# Minibinder variants against a plant D15 domain protein

The target was a bacterial surface antigen (D15) domain-containing protein from flowering plants (Mesangiospermae), possibly a single domain of it.

Target sequence: MVVLKQESRFAKADDCSFSKLGLQIEQGIPVLSKWLIFNRFKFVASKGLKLGPAFLLTSLTGGSIVGDMAPYQAFAIGGLGSIRGYGEGAVGSGRSCLVVNSELTFPLNKVLEGATFMDCGTDLGSGNYVPGNPALRQGKPGSGVGFGYGLRLKSRLAHFQIDCAINALQQRTVYFGISNVVT

Starting binder, 69 residues: GLHILAEMTLDSSPKTIAKAIAVNFDVFEAVENGTFDPSKYDYVEYPSPNRATIYQRDGDEDFPIHIHQ

Modelled complex:
Amino acid sequence: MVVLKQESRFAKADDCSFSKLGLQIEQGIPVLSKWLIFNRFKFVASKGLKLGPAFLLTSLTGGSIVGDMAPYQAFAIGGLGSIRGYGEGAVGSGRSCLVVNSELTFPLNKVLEGATFMDCGTDLGSGNYVPGNPALRQGKPGSGVGFGYGLRLKSRLAHFQIDCAINALQQRTVYFGISNVVT
Amino acid sequence: GLHILAEMTLDSSPKTIAKAIAVNFDVFEAVENGTFDPSKYDYVEYPSPNRATIYQRDGDEDFPIHIHQ
């Protein structure tokens, strides 16, 4: 299978705000007649605002797949970076997605930040049968909402985060994350 | 970049939370050093080429640790 991938990124910033748009297109090229034919589109649009010492970041993520898809290409919804309060991919995994993330961060000291957030999203009814979801674990809600609070710690070697979130079903999830510093 | 994420419920015991954090640090270091050994864990799945999920037990509780590269 031959896959053509294109990415575009646009950003604008000033003293008190920034805007960012990321676009991704993947195309399966059928050099042989039995190869997969698909188009996969994804976008991420973000708006950040400085509010005194605090910072508000709102992001919109959307995507769609047309044609034959490989299992790993599905849009997984749920978990950190998606909808907090749910397990990874637990909201949905489908051909389409739309996710909104809004987070307010504020300094607590030189290295520690507090955060509050709200996440929501949907698979737009794009299906319960994605090959990456074993049949015995089907029955995902297809949409979800989560909100909560967290802490951010930035060091020279790694970024740490802990988030506490509650979802629409009153389920509570704690996330602990470690990220390397990539420049 | 590399992200190692432990996912737990708020009802998890302090012992389970401490273990999840310790495993998260161990996995982060192993992946960074290129010494990651999936046979050291109860179950590992690969949802996509750049993602893995480790499932570990602590008594009656499971906690997934997600590896995103």

The site centered on the target strand from Arg172 to Asn180, which paired with the binder's first strand through backbone hydrogen bonds. The binder's first helix covered a hydrophobic patch formed by target Phe160, Phe176 and Ile178. Binder Arg51, His66 and His68 gathered around Glu88 in a target loop, and a binder loop rested against target Tyr72.

Nothing was measured in the laboratory: all structures and effects on binding are computed predictions. Each step was made on the baseline, meaning the best design up to that point.

## Step 1: P49I and H66Y

P49I, in a binder loop, and H66Y, in the fourth strand, were together predicted to weaken binding severely. In the starting design, Pro49 had rested against target Tyr72 and His66 against target Glu88. The variant could not be placed reliably on the target, so its contacts are unknown. Losing proline may have loosened the loop, or tyrosine may have crowded Glu88, but neither mutation can be blamed alone. Both were dropped.

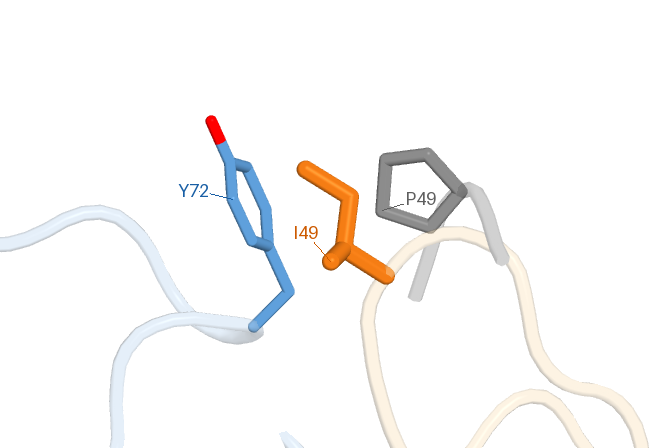
P49I near target Tyr72, with the variant overlaid on the earlier pose, the old side chain in gray, the new one in orange and the target in blue. Only one of the repeated predictions is pictured each time, with dashes for its possible hydrogen bonds; the text goes by what most predictions agree on, which may be fewer bonds.

## Step 2: T9P

With T9P in its first strand, the binder came out far ahead in the prediction and became the baseline. Threonine and proline both only grazed target Arg172 and Val174, so the contacts do not explain the gain. Proline restricts backbone rotation and may have held this end of the strand in a shape suited to pairing.

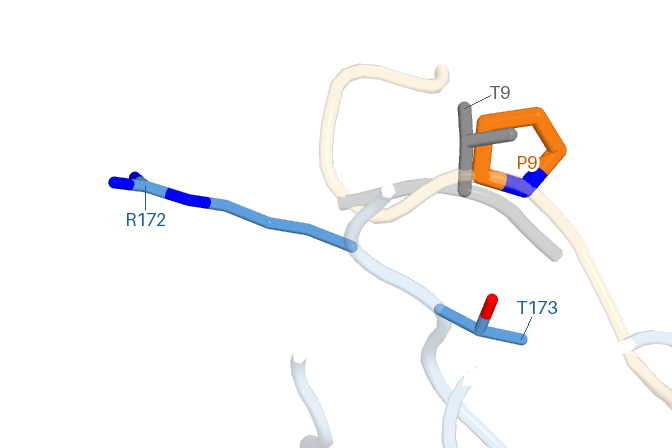
T9P beside target Arg172 and Thr173.

## Step 3: F28M

F28M, in the binder's first helix, was predicted to destabilize the complex and was not kept. Phe28 had lain against target Ala158, Ile178, Ser179 and Asn180. Methionine retained these neighbors except Ala158, and elsewhere binder Glu7 lost its contact with target Gly87. A broad, rigid ring probably covers this surface better than a flexible chain does.

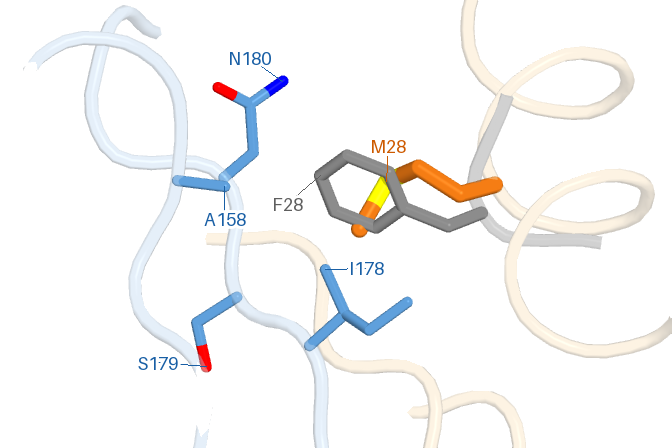
F28M with target Ala158, Ile178, Ser179 and Asn180.

## Step 4: L5E

The first-strand mutation L5E was predicted to strengthen binding, and it joined T9P in the baseline. Leucine had touched target Leu80 and Tyr175. Glutamate kept the Leu80 contact, lost Tyr175 and brought its negative charge close to target Glu88. Those changes look unfavorable and do not account for the result. One possibility is that the position is partly exposed to water and suits a polar side chain.

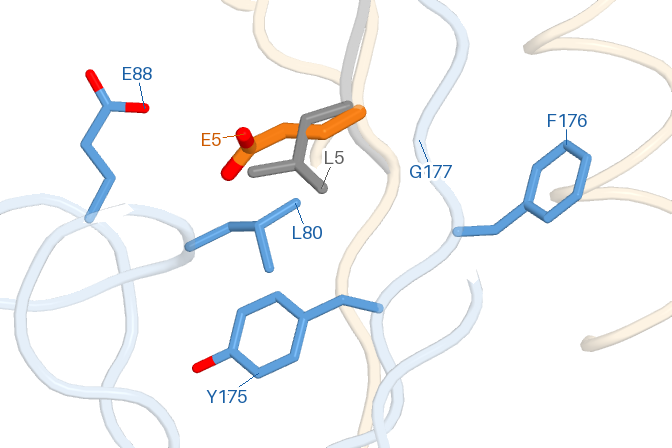
L5E among target Leu80, Glu88, Tyr175, Phe176 and Gly177.

## Step 5: H3Y

The variant carrying H3Y, also in the first strand, was expected to be a weaker binder than the baseline. His3 had touched target Gly177 and formed a hydrogen bond to target Ser179. Tyrosine spread across target Leu80, Gly177, Ile178 and Ser179 but lacked that bond. The wider contact brought no benefit, which suggests that the smaller polar ring fits here better. His3 stayed.

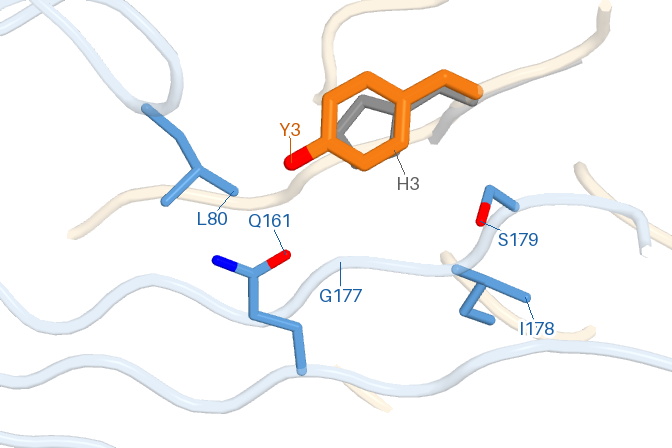
H3Y with target Leu80, Gln161, Gly177, Ile178 and Ser179.

## Step 6: I4V and E5N

The neighboring first-strand mutations I4V and E5N were jointly predicted to be advantageous. Valine preserved the backbone hydrogen bond that isoleucine had made with target Ile178. Asparagine remained against target Leu80 while removing the negative charge near target Glu88. Relief of that repulsion is a plausible cause, although valine also suits strands and neither mutation was tried alone. The baseline now carried T9P, I4V and Asn5.

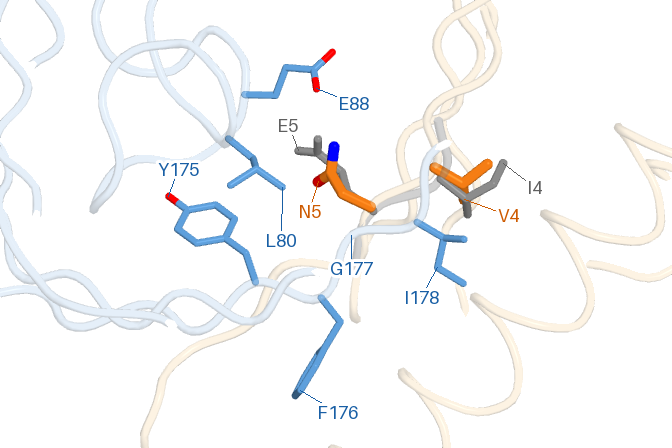
I4V and E5N with target Leu80, Glu88 and the stretch from Tyr175 to Ile178.

## Step 7: E32Q and H68F

Combining E32Q in the first helix with H68F in the fourth strand left the prediction about level, and neither was kept. Binder residue 32 had only marginal contact with target Asn180 in either form. Phenylalanine lay against target Glu88 in place of the hydrogen bond from His68. Elsewhere, binder His3 traded its hydrogen bond to target Ser179 for simple contact, and binder Glu7 came near the like charge of Glu88. The His68 bond seemed dispensable, unless the mutations offset each other.

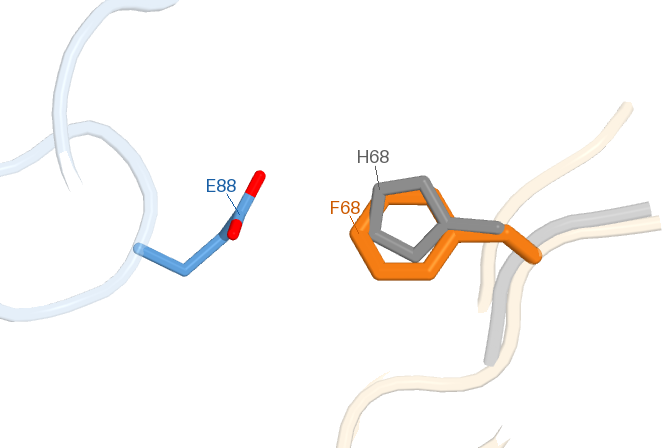
H68F next to target Glu88.

## Step 8: E32R

E32R reversed a charge on the binder's first helix and was predicted to be tolerated, with no gain to carry forward. Like glutamate, arginine only skimmed target Asn180. The position probably lies too far toward the rim of the interface for its charge to matter.

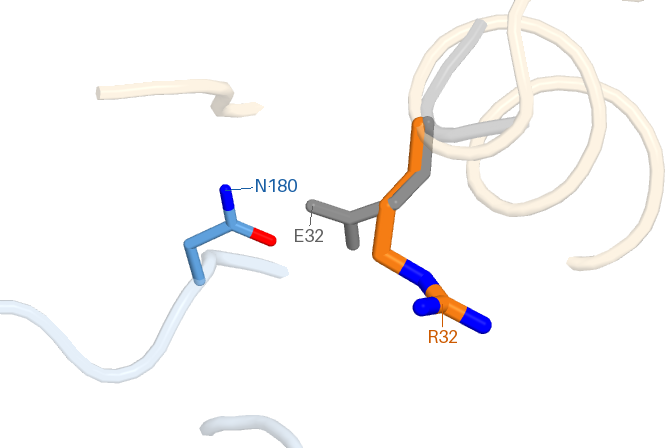
E32R near target Asn180.

## Step 9: H66N

H66N, in the fourth strand, came out about even with the baseline in the prediction and was not adopted. Asparagine sat against target Glu88 as histidine had, and binder His68 gained close contact with the same residue. A smaller polar side chain apparently suffices here. This does not settle whether the bulkier tyrosine contributed to the loss in step 1.

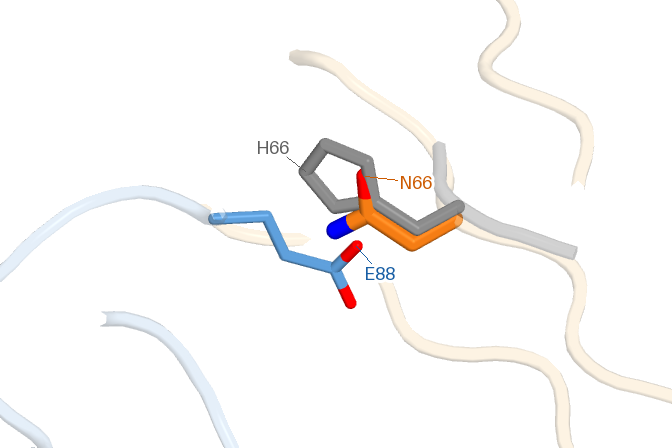
H66N beside target Glu88.

## Step 10: F28Y

The helix variant F28Y was expected to bind about as well as the baseline, so Phe28 stayed. Tyrosine still covered target Ile178, Ser179 and Asn180. It lost target Ala158 but added a hydrogen bond to the backbone of Asn180. Methionine had also lost Ala158 and fared worse, so the retained aromatic ring, the new bond or both may explain the difference.

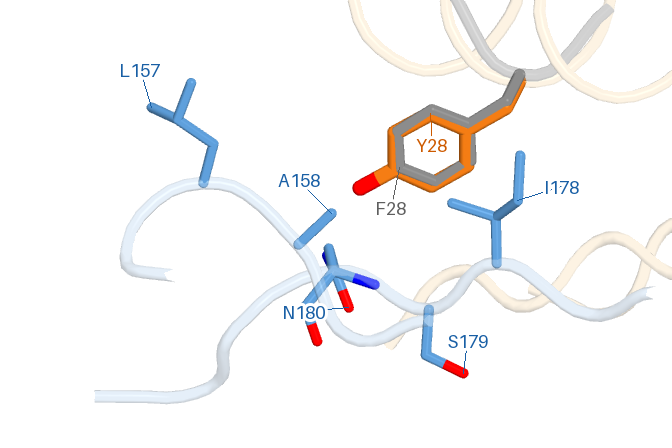
F28Y with target Leu157, Ala158, Ile178, Ser179 and Asn180.

## Step 11: P9D

P9D, in the first strand, was predicted neither to strengthen nor to weaken binding appreciably, and proline was retained. Pro9 had brushed target Arg172, Thr173 and Val174, whereas aspartate brushed only Arg172. Binder Phe25 also gained contact with target Phe176.

Because aspartate matched proline, the large gain in step 2 is unlikely to depend on proline's ring alone. Both residues may accommodate a local backbone bend that suits the branched threonine less well.

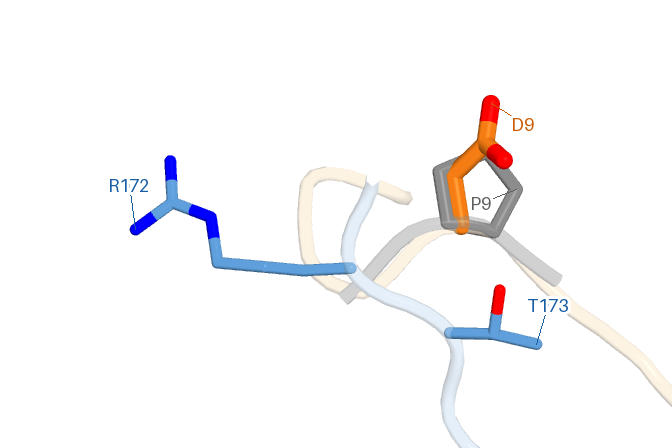
P9D beside target Arg172 and Thr173.

## Step 12: L10F

L10F, in the loop after the first strand, made little difference to the predicted binding and was set aside. Phenylalanine kept leucine's backbone hydrogen bond and side-chain contact with target Arg172, and it also reached target Cys164 and Val174. However, binder Met8 lost its side-chain contact with Val174, and binder His3 touched target Ser179 without its former hydrogen bond. The gains and losses may have canceled.

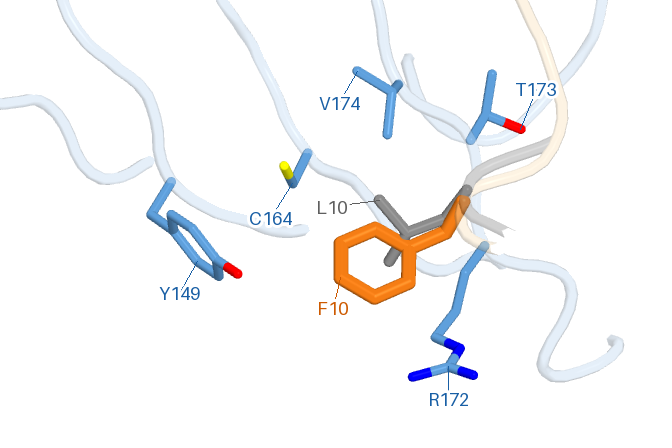
L10F among target Tyr149, Cys164, Arg172, Thr173 and Val174.

## Step 13: E32D

Shortening an acidic helix side chain with E32D was predicted to be neutral, leaving the baseline unchanged. Aspartate, like glutamate, made only glancing contact with target Asn180. Together with the glutamine and arginine variants, this suggested that binder position 32 is insensitive to the length and charge of a polar side chain.

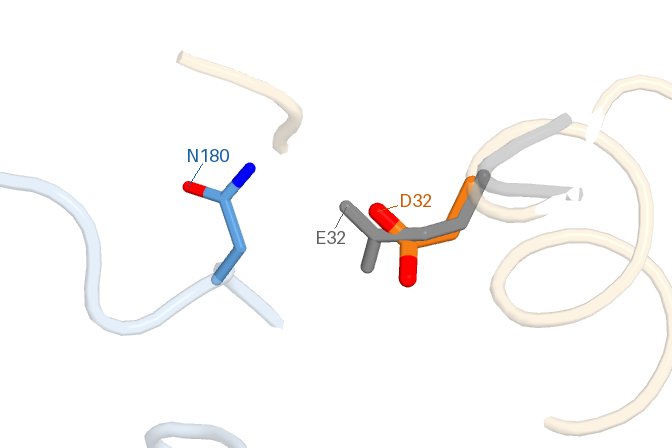
E32D near target Asn180.

## Step 14: F25M

F25M, in the first helix, was predicted to leave the complex about as stable as before and was not kept. Phe25 had touched target Phe160 and Ile178, while methionine reached only Ile178. Binder His3 again exchanged its hydrogen bond to target Ser179 for simple contact. Unlike position 28, this position accepted methionine, perhaps because hydrophobic cover for Ile178 is enough here.

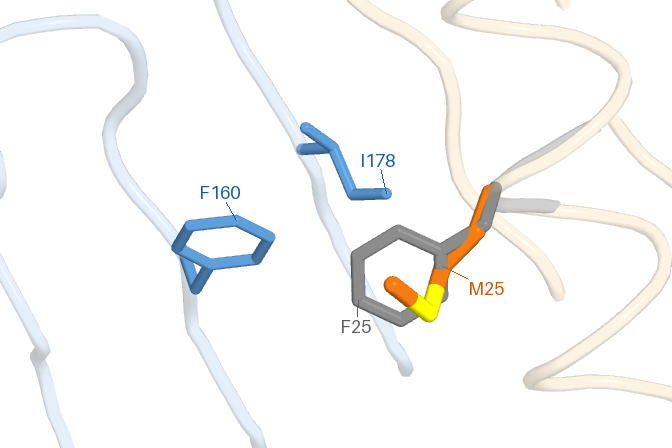
F25M with target Phe160 and Ile178.

## Step 15: F25Y

F25Y added a hydroxyl to the same helix residue and came out level in the prediction, so Phe25 remained. Tyrosine stayed against target Ile178 and lost target Phe160, as methionine had. Both results suggest that the Phe160 contact contributed little.

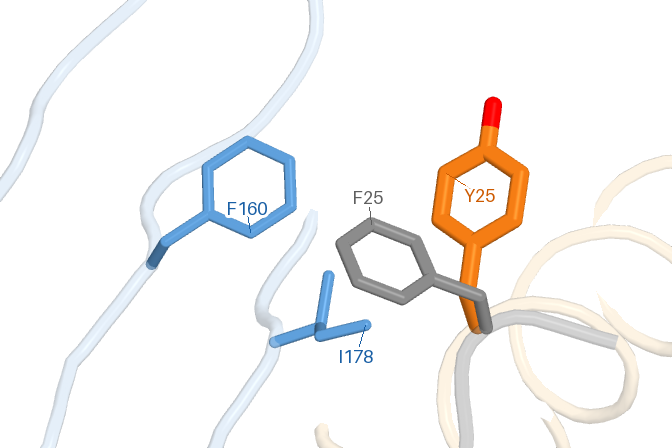
F25Y with target Phe160 and Ile178.

## The best design

The best design was the baseline set in step 6, which differed from the start by I4V, L5N and T9P. It was expected to be a much stronger binder than the starting design, and its interface was predicted with confidence.

Final sequence: GLHVNAEMPLDSSPKTIAKAIAVNFDVFEAVENGTFDPSKYDYVEYPSPNRATIYQRDGDEDFPIHIHQ

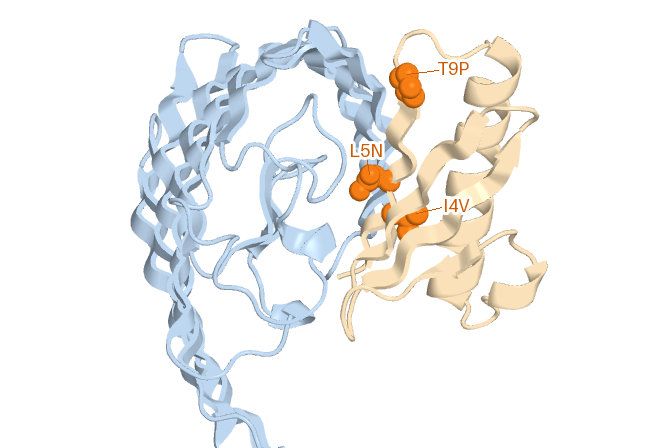
The whole final complex, with the target in pale blue, the binder in pale orange and the side chains changed by I4V, L5N and T9P as orange spheres.

## What this target wants from a binder

The predictions favor a binder strand paired along target Arg172 to Asn180, held by backbone hydrogen bonds from binder residues 2, 4, 6, 8 and 10. All the retained mutations lay in this stretch. Position 9 favors proline or aspartate over threonine, despite making little contact. Position 5, beside target Leu80, favors a polar side chain over leucine, and the best combination was uncharged Asn5 with Val4. Position 3, near target Ser179, favors histidine over tyrosine.

On the binder's helix, the predictions favor hydrophobic cover for target Phe176 and Ile178, supplied by Ile17, Ile21, Phe25 and Phe28, while Asn24 bonds to the target backbone. Position 28 does best with an aromatic ring, position 25 also accepts methionine or tyrosine, and position 32 tolerates varied polar residues. Around target Glu88, the best design kept a salt bridge from binder Arg51 and contacts from His66 and His68, though neither histidine appeared essential.

The changes to avoid, according to the predictions, are tyrosine at binder position 3, methionine at 28, a return to Leu5 or Thr9, and the combination of P49I with H66Y.